Mutations in a minibinder against a bacterial nuclear pore complex subunit

The starting design is a 76-residue minibinder with two helices, modelled against a bacterial protein annotated as a nuclear pore complex subunit. Structures and outcomes alike are computed, and no binding has been measured.

Target sequence: MELLKIRGDWKNPSVLFNPNGKLQIWGRSLPENALDTYNPIFKWLDAYKENPSDNTEIDFKLEYFNTTSSKLIYEIFKKFEELKNSGNNLSVKWHYESDDPDMEEEGKLLSNIIKVNIELIAVDEFDFNY

Starting binder sequence: QERSEDELSESEREARFLFQFARLFFFRMVRWFGKIIKRYIKENGGDSEFLRELREEFRKEMLREFLAILEELLRQ

Modelled complex:
Amino acid sequence: MELLKIRGDWKNPSVLFNPNGKLQIWGRSLPENALDTYNPIFKWLDAYKENPSDNTEIDFKLEYFNTTSSKLIYEIFKKFEELKNSGNNLSVKWHYESDDPDMEEEGKLLSNIIKVNIELIAVDEFDFNY
Amino acid sequence: QERSEDELSESEREARFLFQFARLFFFRMVRWFGKIIKRYIKENGGDSEFLRELREEFRKEMLREFLAILEELLRQ
Repeated sequence: MELLKIRGDWKNPSVLFNPNGKLQIWGRSLPENALDTYNPIFKWLDAYKENPSDNTEIDFKLEYFNTTSSKLIYEIFKKFEELKNSGNNLSVKWHYESDDPDMEEEGKLLSNIIKVNIELIAVDEFDFNY
Repeated sequence: QERSEDELSESEREARFLFQFARLFFFRMVRWFGKIIKRYIKENGGDSEFLRELREEFRKEMLREFLAILEELLRQ
């Protein structure tokens, strides 16, 4: 399967999902059409789970996401839970800025409700283009 | 694992995630838009085209989130 590479902008997240199991999503998510933004991600993950890499690591580095995005992010985590339940060695890293306790709490809540190991990683400040 | 209870608790867990998110929307959005505006002015000196687009998006997100919260309160 092919690499999923989506260049984000100030409203849409950047995505780099490698079939070797290195998955990254970063930036911001307040899309005009949330399904258009997230459907390629869902499609890629559904295909990936049919023949995944032995080890999967997903890094979440979102400085902001809106309510519509939060529903779709939850669905992404449900797909990771399915992947872990099928036996994949899955590592999930939720990055948040040190002065953003609300983003930290969202990661903690996800860790409590999605049954995968989620590592919460504080950073001083994300360094994205724009 | 709590399988059949998980189905009911899964729907409830999703709702709790979304409720917590919605309850904090104002502070999260103001914090983030404030950061973006400050960063942009520092780097670009206040270019009016992007700032105008950013103000419009702030207004849209404020309305979108307000309506989402209002719908939730009316459901309670």

Helix 1 makes most of the contacts. Binder F17, L18 and F21 lie against a helical surface that includes target S70, K71, Y74, E106 and L109. Farther along, binder R31 pairs with the acidic target loop residues E97, D99 and D100, and binder W32 rests among target W10, R28, L30, E63 and Y64. From helix 2, binder E61 and E65 hydrogen-bond to target N66 and T67, respectively. All mutations below are in the binder, and each step is compared with the parent sequence, the best design up to that point.

Step 1. The predicted effect of E14→R/F21→L/R31→D/F50→Y on binding is detrimental. No reliable pose emerges, so only the old contacts are informative. Binder E14 lay against target Y74, F21 covered the patch around target F65, and F50 had no stable contact. R31→D puts a negative charge where arginine paired with target E97, D99 and D100, a plausible but unproven cause. The parent sequence is retained.

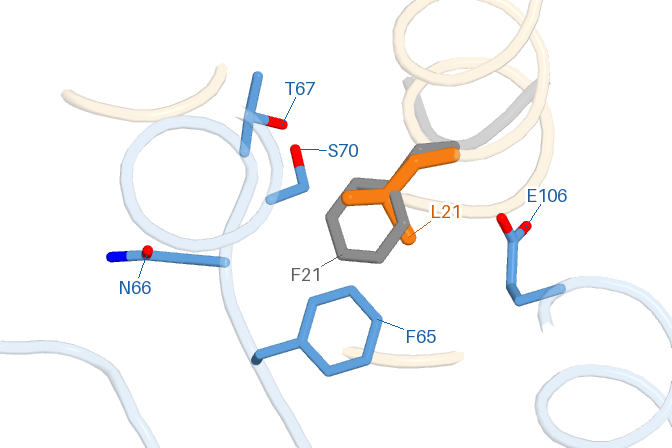
F21→L beside target F65, N66, T67, S70 and E106, with the old side chain in gray, the new one in orange and target residues in blue. Each close-up shows one of several predicted models, with close polar atoms joined by dashes; the description keeps to bonds found in a majority of the models.

Step 2. Predicted affinity for the target after Q20→S/F21→V is improved. Serine gives up glutamine's contact with target L109 and hydrogen-bonds to target E106. Valine keeps target F65, S70 and E106 but no longer reaches N66 or T67, while binder F17 gains contact with target F65. The smaller pair may let helix 1 seat better. Both mutations are carried forward.

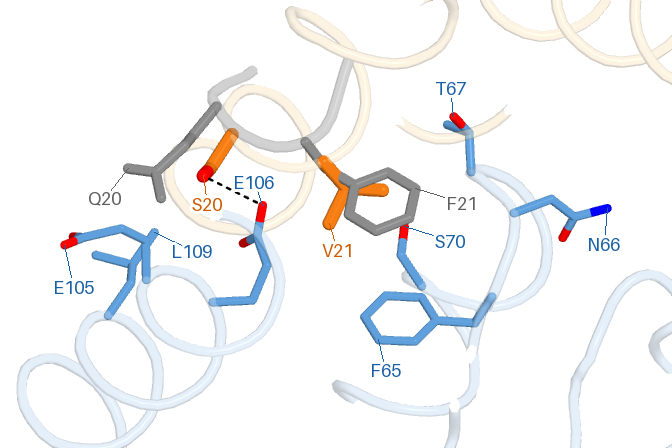
Q20→S/F21→V with target F65, S70, E106, L109 and their neighbors.

Step 3. The expected effect of R16→Y/F17→V is that binding gets weaker. Binder R16 only grazed target L109, but F17 spanned target F65, S70, Y74 and L110. Neither replacement holds a contact, and neighboring binder L18 also loses target S70 and K71. Valine is probably too short to fill the ring's place. The parent sequence stands.

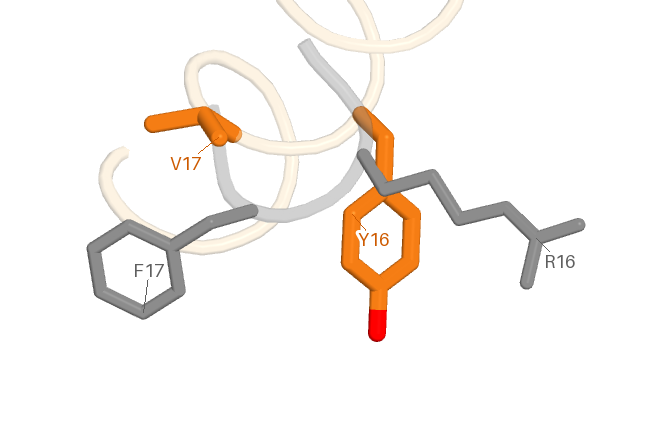
R16→Y/F17→V, with the old binder laid onto the new pose and no target residue close enough to draw.

Step 4. The modelled effect of R16→I/L18→D/V21→H/E57→W on binding is unfavorable. Binder I16 meets target L109, D18 trades packing for a salt bridge to target K71, and H21 hydrogen-bonds to target T67 and E106. Binder W57 adds target L30 but forfeits the salt bridge to target K11, and the bond from binder S20 to target E106 disappears. The new polar contacts may not repay the cost of shedding water. None of the mutations is kept.

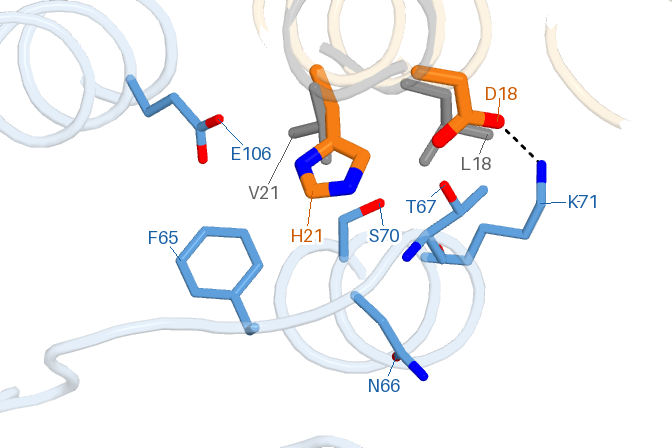
L18→D/V21→H near target F65, T67, S70, K71 and E106.

Step 5. Computed affinity after M29→L/W32→F/I36→R is higher. Leucine keeps methionine's contact with target Y64. Phenylalanine still lies against target R28, L30, E63 and Y64, without tryptophan's W10 contact or its hydrogen bond to E63. Position 36, previously out of contact, now brings a positive charge near target R28. These local changes do not explain the gain, which may come from elsewhere: binder V21 reaches target T67, and binder R39 and K60 pair with target E125 and E32. All three mutations enter the parent sequence.

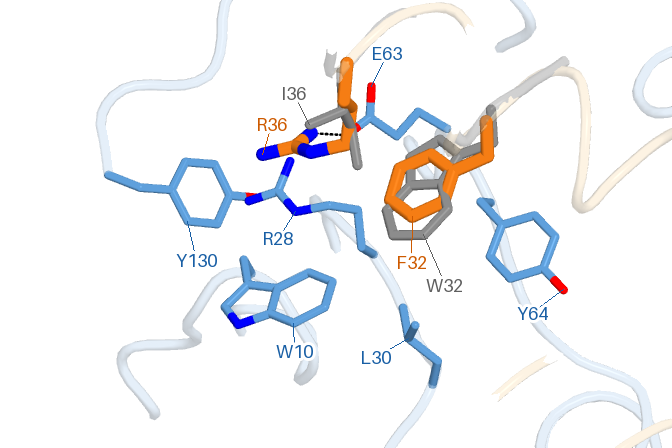
W32→F/I36→R with target W10, R28, L30, E63 and Y64.

Step 6. R13→H/F27→K/R28→K/E57→L is predicted to weaken binding. Binder H13 adds target Y74 and a hydrogen bond to the I113 backbone, and K27 forms a new salt bridge with target D102. However, binder K28 keeps only target Y64, losing arginine's contact with D102 and its bond to the F65 backbone. Binder L57 cannot pair with target K11. These losses appear to outweigh the gains, and the set is dropped.

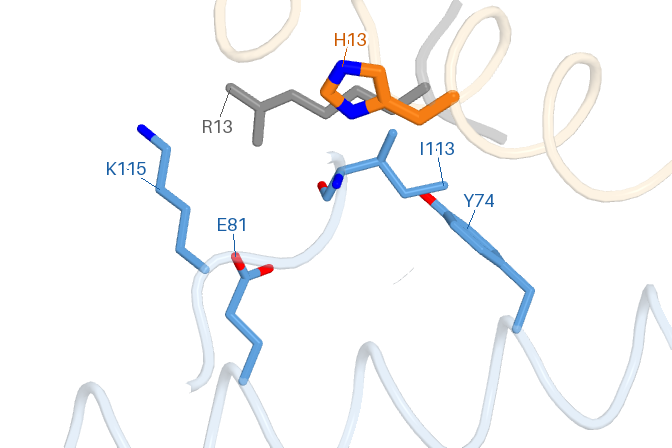
R13→H near target Y74, E81, I113 and K115.

Step 7. The predicted effect of R13→Y/R28→H/E65→T on binding is strongly detrimental. The complex has no dependable pose. Binder R13 had rested on target I113, while binder R28 and E65 had hydrogen-bonded to the target backbone at F65 and T67. Shorter side chains probably cannot reach those adjacent sites. The parent sequence is unchanged.

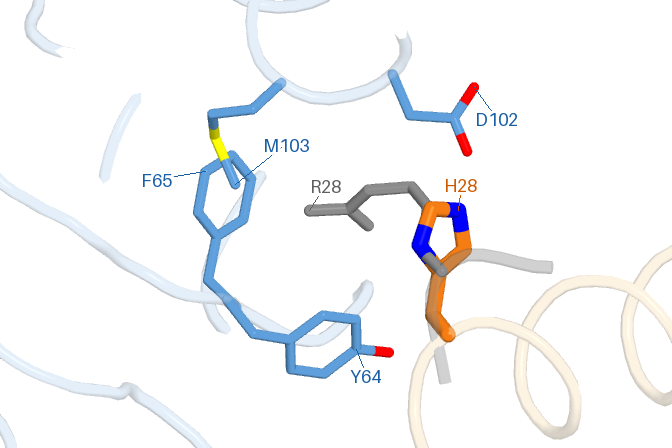
R28→H with target Y64, F65, D102 and M103.

Step 8. Expected affinity after E5→M/L29→M/R36→E/E65→F is greatly reduced. Binder M5 gains packing on target N112 and I113, whereas M29 only brushes target Y64. Binder E36 pairs with target R28 but approaches the like-charged target E63. Binder F65 loses all of the glutamate's contacts with target N66 and T67. As in step 7, removing that hydrogen-bond acceptor is a likely contributor. The variant is set aside.

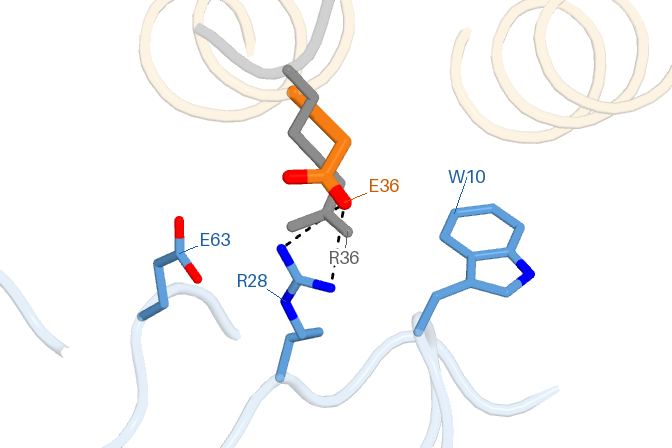
R36→E beside target W10, R28 and E63.

Step 9. The expected effect of L18→M/V21→I/E61→S/R64→E is that binding gets weaker. Binder M18 shifts from target S70 to T67 while keeping K71, and I21 touches the same residues as valine. The clearer losses lie on helix 2. Binder S61 lacks the hydrogen bond to target N66, and E64 loses a bond to the target P31 backbone and turns a salt bridge with target E32 into probable repulsion. The parent sequence is retained.

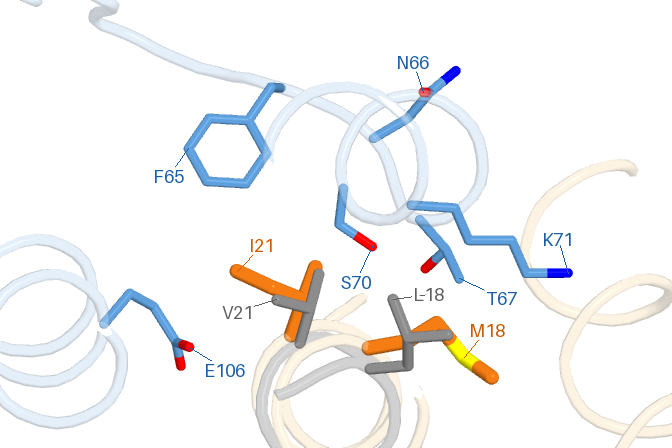
L18→M/V21→I against target F65, T67, S70, K71 and E106.

Step 10. The computed effect of R28→W/R36→Q/E65→S on binding is very unfavorable. No pose can be trusted. Glutamine removes a like charge near target R28, but binder R28 and E65, which gripped the target F65 and T67 backbone, are again replaced together. The result echoes step 7 without separating their roles, and nothing is carried forward.

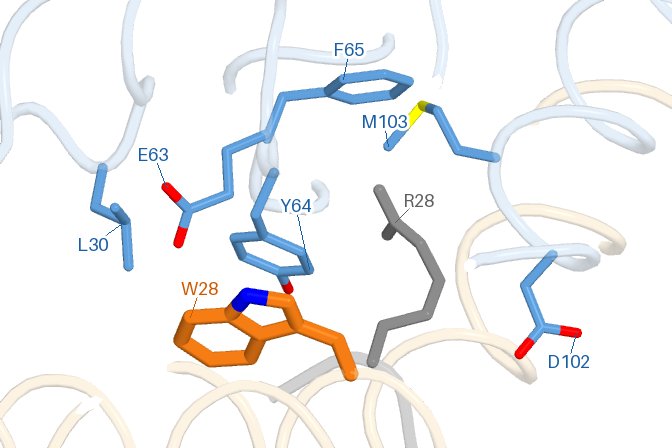
R28→W among target L30, E63, Y64, F65, D102 and M103.

Step 11. Predicted affinity after E5→N/S20→K/E61→R falls sharply. Binder N5 bonds to the target N112 backbone, and K20 exchanges serine's bond to target E106 for contact with L109. Binder R61 engages target L30 and E32 but loses N66 and sits near the positive target K11. Binder F17 and V21 both lose target F65, suggesting that the center of the interface is displaced. The parent sequence stands.

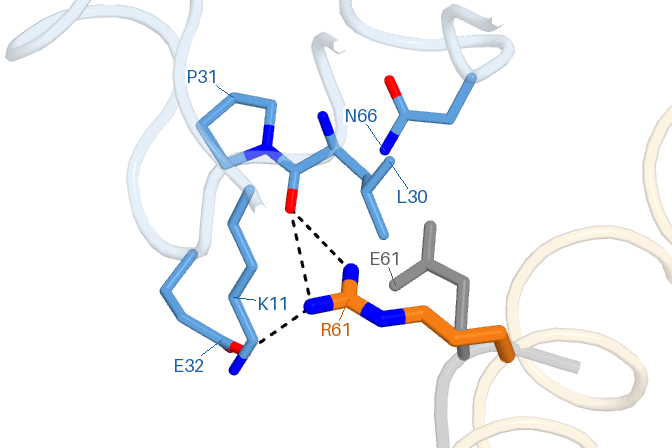
E61→R near target K11, L30, P31, E32 and N66.

Step 12. F17→M/R31→H is expected to make binding much weaker. The binder's placement becomes uncertain. Methionine lacks the flat ring that lay across target F65, S70, Y74 and L110. Histidine, short and mostly uncharged, is a poor substitute for arginine beside target E97, D99 and D100. Either change could be responsible, and neither is kept.

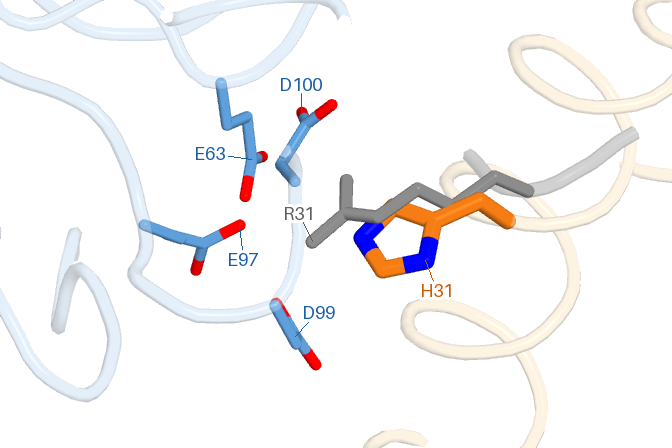
R31→H with target E63, E97, D99 and D100.

Step 13. The predicted effect of R13→K/F32→Y on binding is roughly neutral. Lysine keeps the contact with target I113, and tyrosine keeps those with target R28, L30, E63 and Y64 without adding a hydrogen bond. Binder E10 and L24 lose contacts at little apparent net cost. Both conservative mutations seem tolerated, but the parent sequence is not replaced.

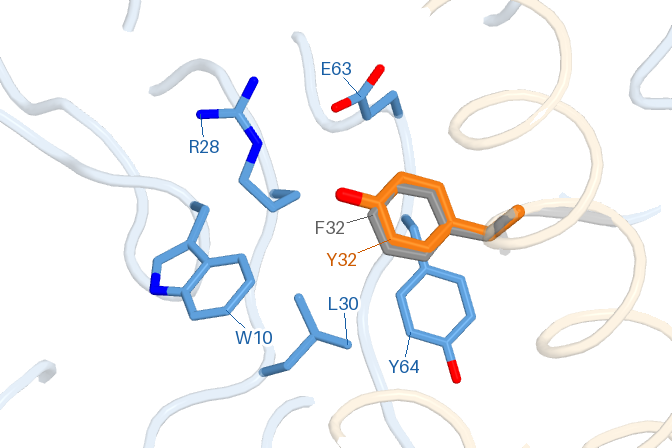
F32→Y against target W10, R28, L30, E63 and Y64.

Step 14. Modelled affinity after E5→Y/R13→K is improved. In the binder's N-terminal loop, glutamate had scarcely reached target N112, whereas tyrosine covers target L109, N112 and I113. Binder K13 stays on target I113, and F17 gains target L109. Since R13→K also appears in the neutral step 13, the ring on this largely nonpolar patch is the likelier cause, though it is not tested alone. Both mutations are carried forward.

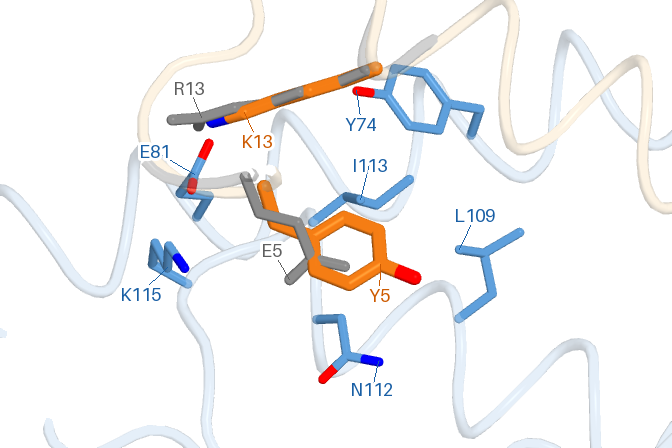
E5→Y/R13→K with target Y74, L109, N112, I113 and K115.

Step 15. The expected effect of E14→Q/V21→E is that binding gets weaker. Glutamine preserves the contact with target Y74. Binder E21 hydrogen-bonds to target T67 but loses contact with E106. A carboxylate against target F65 and near that acidic residue is probably costly to bury. The parent sequence is retained.

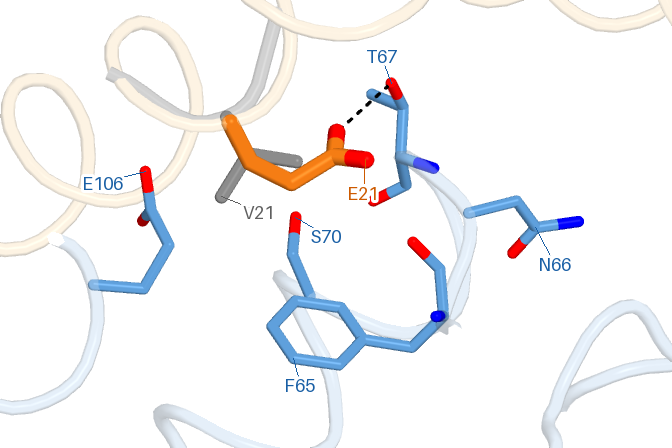
V21→E beside target F65, N66, T67, S70 and E106.

Step 16. The modelled effect of R16→W/E65→K on binding is strongly detrimental. No credible pose remains. Binder R16 made only marginal contact with target L109, although tryptophan's bulk could interfere there. Lysine cannot accept the hydrogen bonds that binder E65 received from target T67, and this fourth replacement at that position fares as poorly as the others. The pair is discarded.

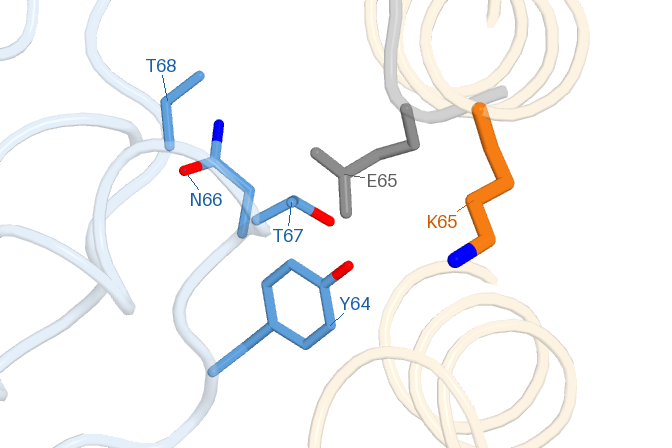
E65→K near target Y64, N66, T67 and T68.

Step 17. Computed affinity after E2→R/R3→E/E61→H is reduced. The loop mutations do little at the interface: binder R2 just grazes target S111, and position 3 stays out of contact. Binder H61 keeps target L30 but loses the hydrogen bond to N66, as serine and arginine did. That shared loss is the most plausible explanation. The parent sequence is unchanged.

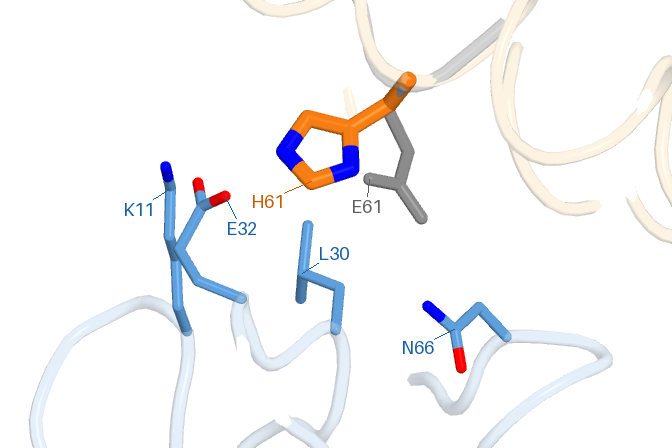
E61→H with target K11, L30, E32 and N66.

Step 18. E2→R/L24→K/F27→R/L54→I is predicted to strengthen binding. Binder positions 2 and 54 make no stable contact before or after. Binder K24 keeps leucine's packing on target D102 and adds salt bridges to target E105 and E106. Binder R27 pairs with target D102, where phenylalanine had no partner. Positive charge along this acidic stretch probably accounts for the gain, and all four mutations are carried forward.

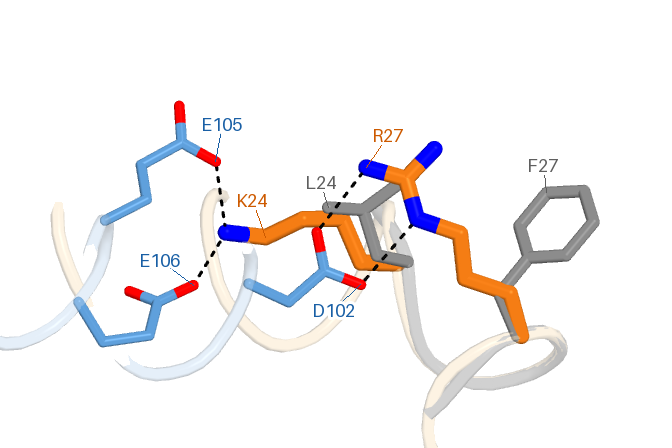
L24→K/F27→R facing target D102, E105 and E106.

Step 19. The predicted effect of K42→R/E57→D on binding is about neutral. Binder position 42 remains away from the target. The shorter D57 still touches target W10 but loses both the salt bridge to target K11 and the like-charge approach to target E32, changes that may cancel. The parent sequence is retained.

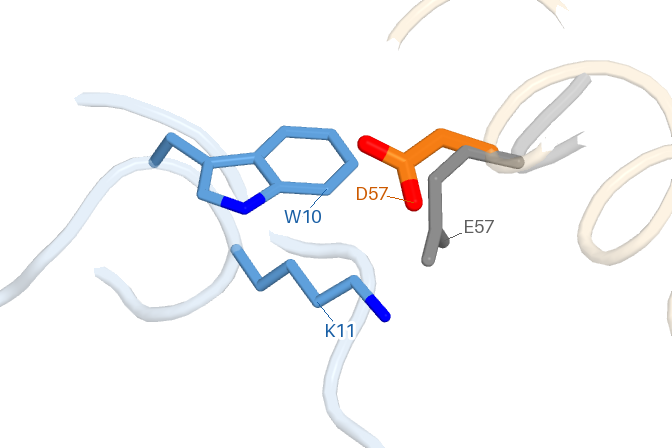
E57→D beside target W10 and K11.

The best design overall is that of step 18, which carries E2→R/E5→Y/R13→K/Q20→S/F21→V/L24→K/F27→R/M29→L/W32→F/I36→R/L54→I. It is predicted to bind far better than the starting design, and its interface is modelled with confidence.

Final binder sequence: QRRSYDELSESEKEARFLFSVARKFFRRLVRFFGKRIKRYIKENGGDSEFLREIREEFRKEMLREFLAILEELLRQ

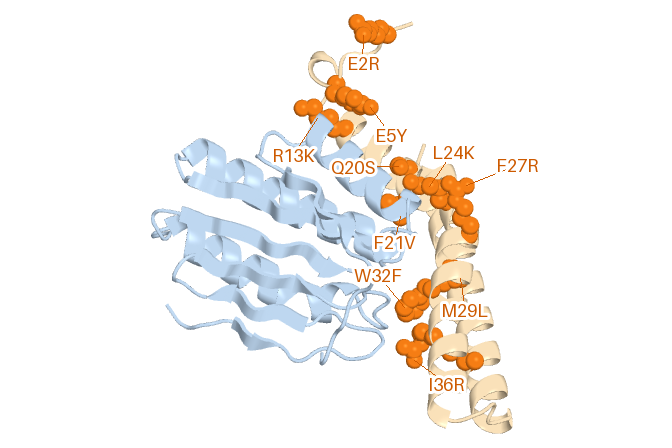
The whole final complex, with the target in pale blue, the binder in pale orange and side chains that differ from the start as orange spheres.

Because the mutations come in groups, the preferences at single positions are inferences. On the target's helical face, the predictions favor phenylalanine at binder position 17, spanning target F65, S70, Y74, L109 and L110. Beside it they favor leucine at 18, a small hydrogen-bonding serine at 20 and a compact valine at 21. Aromatic rings suit both flanks, with tyrosine at binder position 5 over target L109 and I113, and phenylalanine or tyrosine at 32 against target L30 and Y64.

The target's acidic stretch calls for long, positive side chains: binder K24 and R27 for target D102, E105 and E106, and binder R31 for target E97, D99 and D100. The target segment from F65 to T67 calls for well-placed hydrogen-bond partners, supplied by binder R28, E61 and E65.

The predictions argue against replacing binder F17, R28, R31, E61 or E65, against larger or charged residues at binder position 21, and against acidic residues facing the target's carboxylates. New contacts do not appear to compensate when these central interactions are lost.